Side-chain changes in an antibody Fv modelled against a bacterial acylphosphatase

The starting design was an antibody Fv that sat on a bacterial acylphosphatase through its heavy-chain loops, with CDR-H2 against a target helix. All structures and outcomes described here were computed by a prediction model, not measured, and real binding may differ.

Target sequence: MGAHDGPDEEVAVDGTAAGAGAGGGAGGGVVRRRVVASGLVQGVGFRWSTAREAERLALAGWVRNRPDGSVEASIEGDGRAVQQMLAWLRTGPPGARVDDLRVEDDEEQGVTGFVVQG

Starting design: VH: EVQLLESGGGLVQPGGSLRLSCAASGFTFSDYYMSWVRQAPGKGLEWVSSISFLGRFTYYADSVKGRFTISRDNSKNTLYLQMNSLRAEDTAVYYCARLDFGSDDGALGLDVWGQGTTVTVSS VL: QAVLTQPASLSASPGASASLTCTLRSGISVGSNNIYWYQQKPGSPPQYLLRYYSDSNKQQGSGVPSRFSGSKDASANAGILLISGLQSEDEADYYCMILQGNRYVFGGGTKLTVL

In silico complex, binder last:
């Protein structure tokens, strides 16, 4: 029973505009990262803010609370946008305190959209 | 006071078009996913479409994909549903609904609903 | 095959309890899904009642009496809405819902009659 909460690729809003950045000299490949944020990160709007920032950066994936009090996310998209997202995650929303952000490479899934999970 | 108010329903012939609006008040509209849910006369609830915070991601039921377009204008606190190529089967009350992610502990499915607007597709 | 199956109707006496089921299709585990419940009275929009994931992860809707509660029956792969101390105003249609990916899927609804 794989990742049944994955994004629905049928509903991409603007697929043609996503390719406009290819002329900039950085060969924009799609990358995926799995992240776990630890600290004061639950109960502070972290998942909501992550989804909002991911949408701003046109990133796909998901975010969830872990039982151990951490927040886990999968982030997939343009490598530069992923790096911006990782930088944002080290700070998080107002009221959060991110003590650690563990980042691992992950296999790209080709997903669209961003899902907030339980 | 959180409120959602739909408008734009009416009588239309098959093949016609309508645009529904949902005016939101009493909350920060851009903080929420929004949805349209419909209910045919005497029938159950059917999800139609949802839209993400900024409108970048849209989701549609198979029954309406390619004919309906959901959109939002966050500066006007308004959700829209453009319905094209209408069919008799699209006859329903159309509800606007809010998905509240709230705090991380308070994800509440479709927690606020409007009163609905009626669309009748008849020749 | 419907994703969520609810019995079409259920009757119960005032003061008794009603147990409304929402069975998920084979291949979709009730244990891994939030089960959302809605009440709809004639002529009115649906109202959110509650969400149930587990006893430690659940949410009562604003103003919803504690006599409405959620649970799961893992052996039946079903969500359960329990209404205790039934009152005449509980007569309504009840819908379950899950979020499957980014799609909202409703059951067919159960008409509860209090007689």
């Amino acid at each position: 029973m794989g990742a049944h909460d994955g994004p629905d690729e049928e509903v991409a809003v603007d697929g043609t505009a996503a390719g406009a950045g290819a002329g900039g000299g950085a060969g924009g490949g799609v990358v995926r990262r799995r992240v776990v944020a630890s600290g004061l990160v639950q109960g502070v709007g972290f998942r909501w803010s992550t989804a909002r920032e991911a949408e701003r950066l046109a990133l796909a994936g998901w975010v969830r609370n872990r039982p151990d009090g951490s927040v886990e996310a999968s982030i997939e998209g343009d490598g530069r946008a992923v790096q911006q997202m990782l930088a944002w995650l080290r700070t998080g929303p107002p009221g959060a305190r991110v003590d650690d952000l563990r980042v691992e490479d992950d296999e790209e899934q080709g997903v669209t959209g961003f899902v907030v999970q339980g | 006071e959180v409120q959602l108010l739909e408008s734009g329903g009416g009588l239309v012939q098959p093949g016609g078009s309508l645009r529904l609006s949902c005016a939101a008040s009493g909350f920060t509209f851009s903080d929420y996913y929004m949805s349209w849910v419909r209910q045919a006369p005497g029938k159950g609830l059917e999800w139609v479409s949802s839209i993400s915070f900024l409108g970048r991601f849209t989701y549609y039921a198979d029954s309406v994909k390619g004919r309906f377009t959901i959109s939002r204008d966050n500066s006007k606190n308004t959700l829209y549903l453009q319905m094209n190529s209408l069919r008799a089967e699209d006859t329903a009350v159309y509800y606007c609904a809010r998905l509240d992610f709230g705090s991380d502990d308070g994800a509440l499915g479709l927690d606020v609903w409007g009163q609905g607007t009626t669309v009748t597709v008849s020749s | 095959q419907a994703v969520l199956t609810q019995p079409a109707s259920l009757s119960a006496s005032p003061g008794a309890s009603a147990s409304l089921t929402c069975t998920l299709r084979s291949g979709i585990s009730v244990g891994s899904n939030n089960i959302y419940w809605y009440q709809q009275k004639p002529g009115s929009p649906p109202q959110y009642l509650l969400r149930y994931y587990s006893d430690s992860n659940k949410q009562q809707g604003s103003g919803v009496p504690s006599r409405f509660s959620g649970s799961k029956d893992a052996s039946a792969n079903a969500g359960i809405l329990l209404i205790s101390g039934l009152q005449s105003e509980d007569e309504a249609d009840y819908y379950c819902m899950i979020l499957q990916g980014n799609r909202y899927v409703f059951g067919g609804g159960t008409k509860l009659t209090v007689l």

With each chain numbered sequentially, heavy-chain S52 and the backbone of heavy-chain residues 53 to 56 hydrogen-bonded to target E55. Heavy-chain F53 and F101 lay against target W48, while heavy-chain D31 and D104 formed salt bridges with target R52 and R47, respectively.

The first candidate combined heavy-chain F57W and G102R with light-chain N33Y. The phenylalanine had rested on target E55 and G113, the glycine had grazed target W48, and the asparagine had no lasting contact. With these changes, the binder was predicted to grip better, and it became the working design. In a shifted pose, the tryptophan also reached target T16 and T112, the arginine lay on target W48, and the tyrosine met target H4. The larger side chains probably buried more surface, though none could be credited alone.

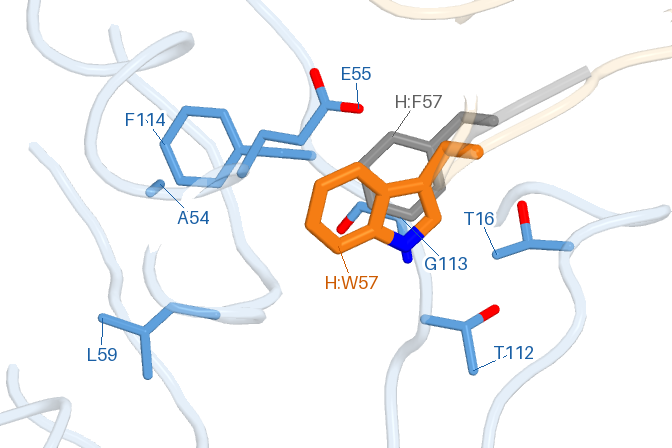
Heavy-chain F57W near target E55 and G113, with the old side chain gray, the new one orange and target residues blue. The close-ups each come from a single predicted structure, whose polar contacts are dashed; some don't hold up in repeat predictions, and the text doesn't count them.

Heavy-chain F53K and L54N replaced residues that had covered target A51, R52, E55 and R56. Predicted affinity fell sharply, and no reliable pose emerged. Both changes removed hydrophobic surface, and the lysine may have been repelled by the target's arginines.

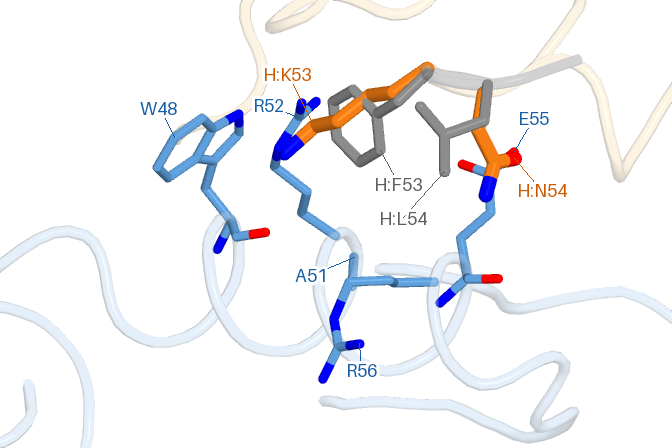
Heavy-chain F53K and L54N laid onto the earlier pose, beside target A51, R52, E55 and R56.

Heavy-chain D105G and light-chain L99F altered residues that had only brushed the target, the former at R47 and the latter at A3 and H4. This candidate was a comparable predicted hit to the working design and was not kept. The glycine backbone hydrogen-bonded to target R47 and the phenylalanine found no stable partner, suggesting that neither original side chain contributed much.

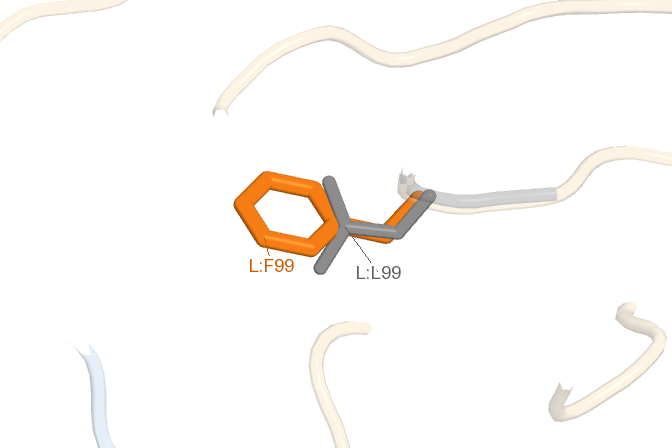
Light-chain L99F, with the old binder laid onto the new pose and no target residue close enough to draw.

Heavy-chain D105Y and G106I, at positions skimming target R47, came with light-chain R103Y, whose arginine had paired with target D14. The modelled grip was worse. The heavy-chain tyrosine's backbone bonded to target R47 and the isoleucine met target G118, but the light-chain tyrosine held nothing. Heavy-chain K65 also parted from target D14, so lost salt bridges may have outweighed the gains.

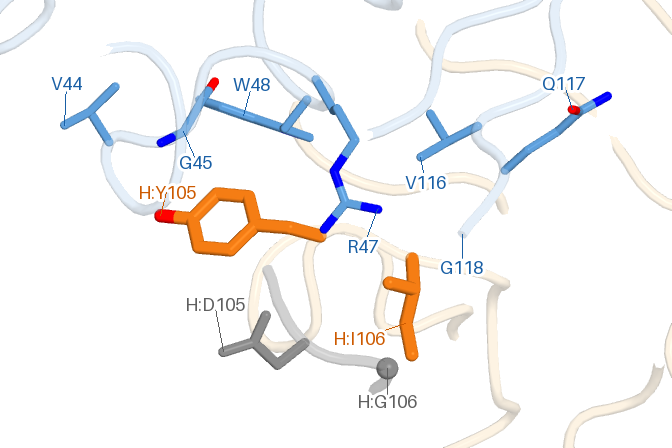
Heavy-chain G106I and D105Y near target R47 and G118, with the old binder laid onto the new pose.

Heavy-chain S52K replaced the serine that hydrogen-bonded to target E55. Expected affinity was greatly reduced, and the binder could not be placed with confidence. Although lysine complements glutamate in charge, it was probably too long for a site where the loop already wrapped closely around that residue.

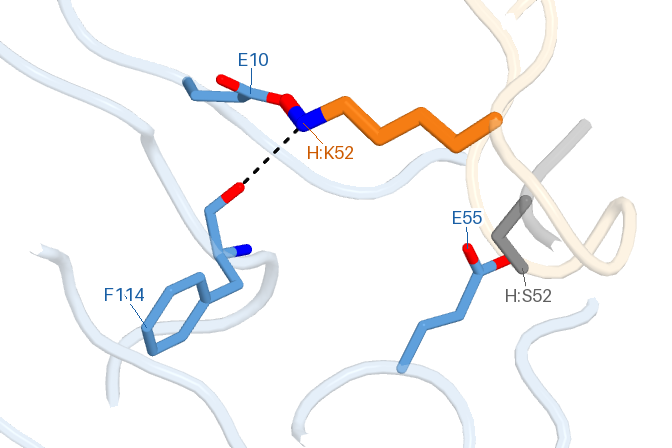
Heavy-chain S52K beside target E10, E55 and F114.

Light-chain Q100D changed a glutamine with no persistent target contact. The result was a stronger predicted hit and became the working design. The aspartate had no steady partner either, and heavy-chain Y59 and K65 let go of target V13 and D14, so the contacts did not explain the gain.

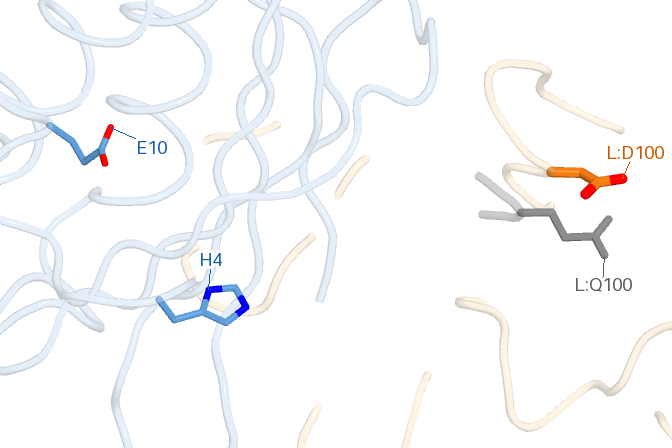
Light-chain Q100D with target H4 and E10.

Heavy-chain L108N was then paired with light-chain R103Y; neither original residue engaged the target steadily at this stage. The binder was predicted to grip better, and both changes were carried forward. The asparagine remained unengaged, but the tyrosine lay on target H4 and hydrogen-bonded to target D8 and the G6 backbone. As the pose moved, heavy-chain R56 gained target E10, V11 and V13. Engaging the target's N-terminal stretch probably helped, and the tyrosine's earlier lack of contact suggested that its role depended on context.

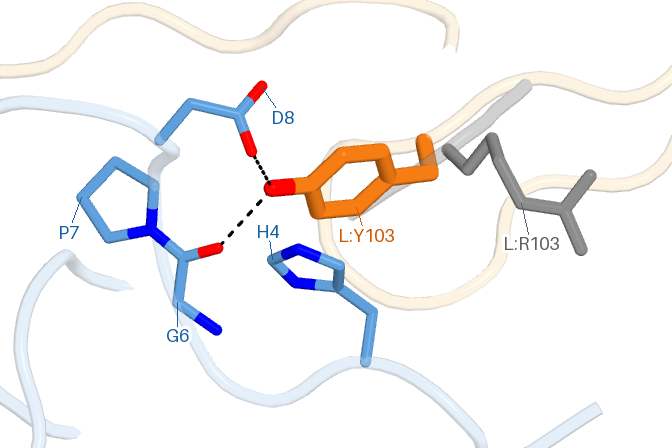
Light-chain R103Y near target H4, G6, P7 and D8, with the old binder laid onto the new pose.

Heavy-chain L54V, R56K and T58Y came together. The leucine had touched target V13, E55 and R56, the arginine had linked target E10 and V11 to the helix, and the threonine had bonded to target D8 and E9. Computed affinity dropped steeply. Contact with target E55 survived, but the lysine and tyrosine now met target G21 and G19. Losing the backbone pairing with the N-terminal stretch was a likely cause.

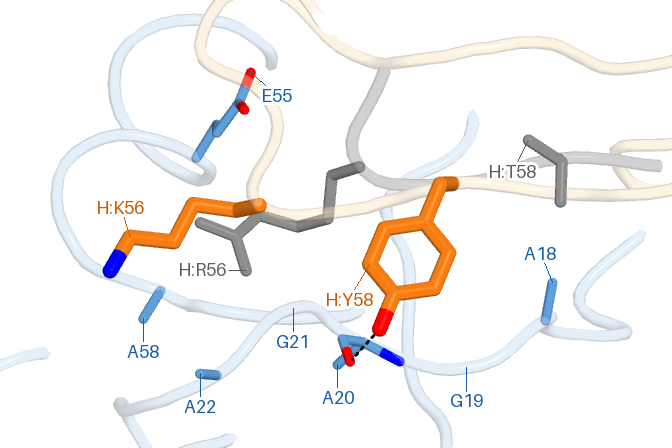
Heavy-chain R56K and T58Y near target G19, G21 and E55.

Heavy-chain F53Y and Y59Q accompanied light-chain I28F. The original residues had rested, respectively, on target W48, A51 and R52, on target G6 and P7, and on target M1. This was a far weaker predicted hit than the working design. The new tyrosine stayed on the helix but left target W48, while the glutamine and new phenylalanine lost touch with the target. Any of these packing losses could have contributed.

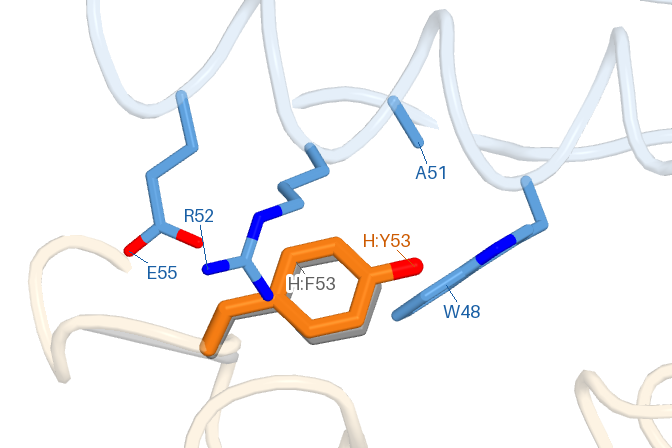
Heavy-chain F53Y beside target W48, A51, R52 and E55.

Heavy-chain D31G and W57F were combined with light-chain Y103G. The aspartate had held target W48 and R52, the tryptophan had spanned target P7, E10, E55, L59, G113 and F114, and the tyrosine had engaged target H4, G6 and D8. The binder was expected to grip far worse. Neither glycine kept a stable contact, and the phenylalanine retained only target E55 and G113, consistent with smaller side chains leaving the interface underfilled.

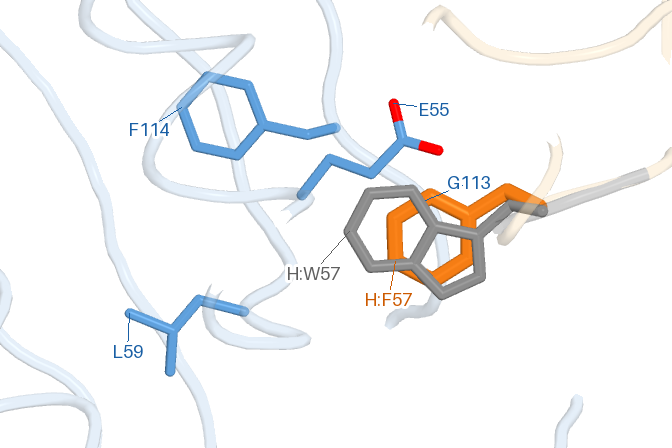
Heavy-chain W57F near target E55, L59, G113 and F114, with the old binder laid onto the new pose.

Heavy-chain G106E placed an acid where glycine had grazed target R47 and V116. Predicted affinity was reduced. The glutamate formed a salt bridge with target R47, but heavy-chain R56 lost its bonds to target E10 and T16, and heavy-chain D31 its packing against target W48. The new ion pair apparently did not repay these losses.

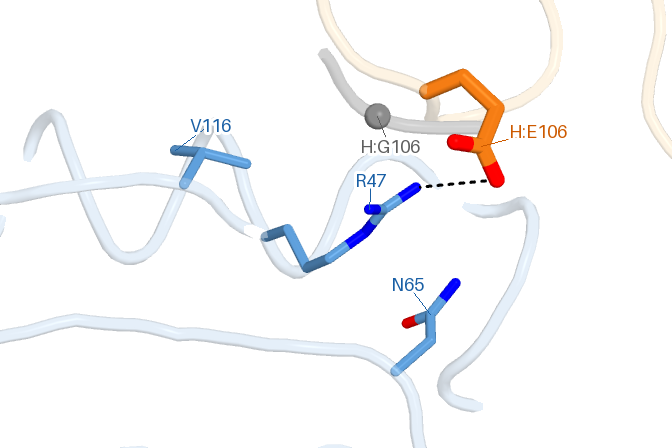
Heavy-chain G106E near target R47, N65 and V116.

Heavy-chain L54S and D104I replaced the leucine on target V13, E55 and R56 and the aspartate nestled against target G43, V44 and G45. The candidate was modelled as a much weaker hit. The serine hydrogen-bonded to target E55 but gave up the packing, and the isoleucine found no partner. Each site had probably received the opposite of the polarity it suited.

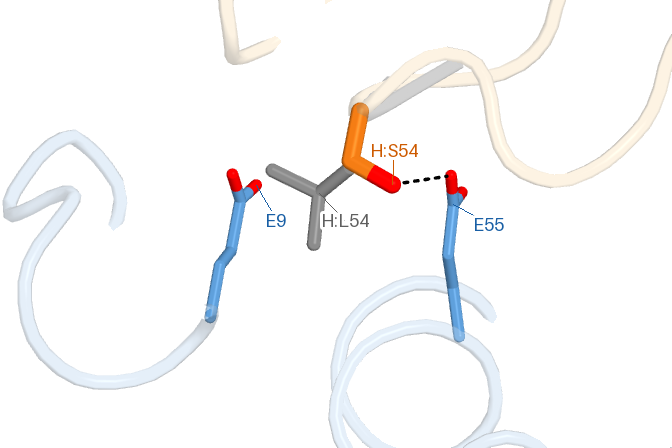
Heavy-chain L54S near target E9 and E55, with the old binder laid onto the new pose.

Heavy-chain D31E and W57Y varied the acid on target W48 and R52 and the ring between the target's helix and N-terminal stretch. The predicted grip was far worse. The glutamate preserved the aspartate's contacts, whereas the tyrosine bonded to the backbone of target L59 but lost target P7, E10 and F114. The smaller ring seemed the likelier cause, although it was not tested alone.

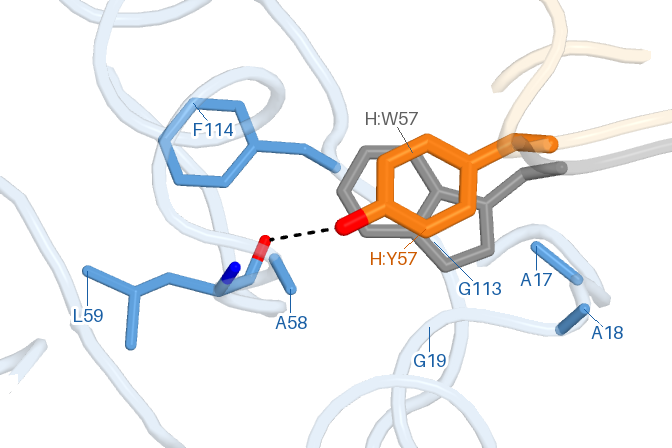
Heavy-chain W57Y near target L59, G113 and F114.

Heavy-chain S52F and R56Y replaced residues bonded to target E55, the arginine also holding target E10, V11 and T16. Expected affinity declined. The phenylalanine lay against target A51, E55 and F114, so bulk could be accommodated in a shifted pose, while the tyrosine kept target E55 and A58. Loss of the serine's hydrogen bond and the arginine's salt bridge plausibly outweighed the new packing.

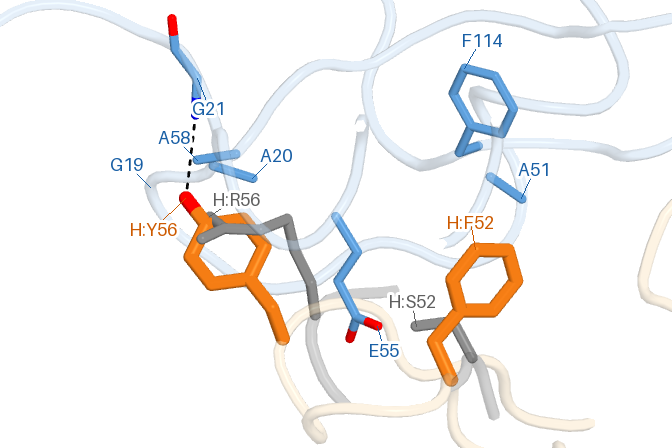
Heavy-chain R56Y and S52F near target A51, E55, A58 and F114.

Heavy-chain D31E, W57P and R102D changed the broadly packed tryptophan along with the aspartate and arginine on target W48. This was a far weaker computed hit, without a dependable pose. Proline removed the aromatic surface and may have distorted CDR-H2, though the other changes could have shared the cost.

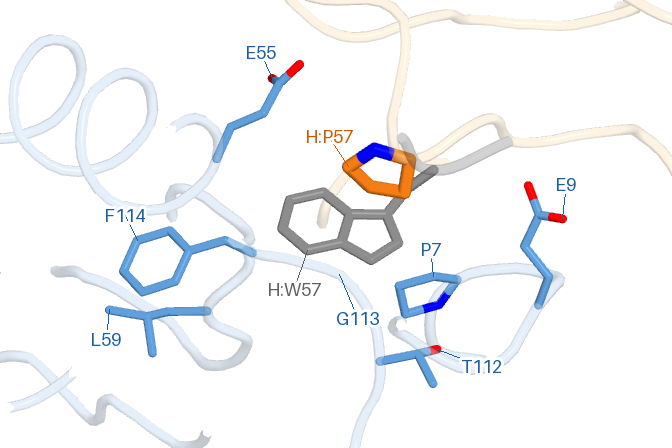
Heavy-chain W57P among target P7, E55, L59, G113 and F114.

Heavy-chain F53V and W57F shortened the residue covering target W48, A51 and R52 and the one reaching from target P7 to F114. The binder was predicted to grip much less well. The valine's packing shrank to target W48 and the phenylalanine's to target E55 and G113, again suggesting that broad aromatic surfaces mattered here.

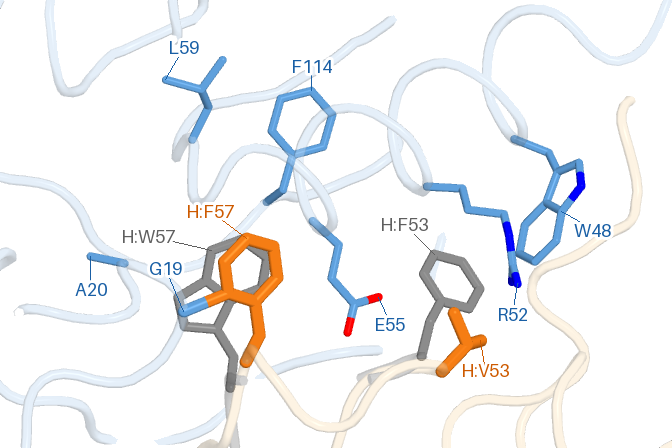
Heavy-chain W57F and F53V near target W48, R52, E55 and F114.

The best design overall carried heavy-chain F57W, G102R and L108N with light-chain N33Y, Q100D and R103Y. It was predicted to bind far better than the start, with a confidently modelled interface in which light-chain D100 now touched target M1 and G2.

Final design: VH: EVQLLESGGGLVQPGGSLRLSCAASGFTFSDYYMSWVRQAPGKGLEWVSSISFLGRWTYYADSVKGRFTISRDNSKNTLYLQMNSLRAEDTAVYYCARLDFRSDDGANGLDVWGQGTTVTVSS VL: QAVLTQPASLSASPGASASLTCTLRSGISVGSYNIYWYQQKPGSPPQYLLRYYSDSNKQQGSGVPSRFSGSKDASANAGILLISGLQSEDEADYYCMILDGNYYVFGGGTKLTVL

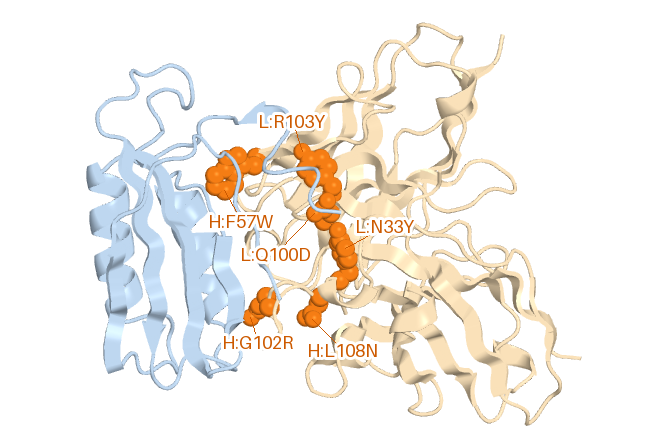
The whole final complex, with the target pale blue, the binder pale orange and side chains that differ from the start as orange spheres.

The predictions favored a binder centred on target E55, held by the small hydroxyl side chain of heavy-chain S52 and the adjoining backbone. Around it they favored heavy-chain F53 and L54 for hydrophobic packing on the helix, and heavy-chain R56 and W57 for the charge and breadth to reach the N-terminal stretch, supported by heavy-chain T58 and Y59 and light-chain D100 and Y103. The preferred design also kept acids at heavy-chain 31 and 104, with heavy-chain F101 and R102 covering target W48. Although most changes were assessed in groups, the predictions disfavored bulk at heavy-chain 52, smaller or more polar residues at heavy-chain 53, 54 and 57, and new contacts gained at the expense of those around target D8 to V11.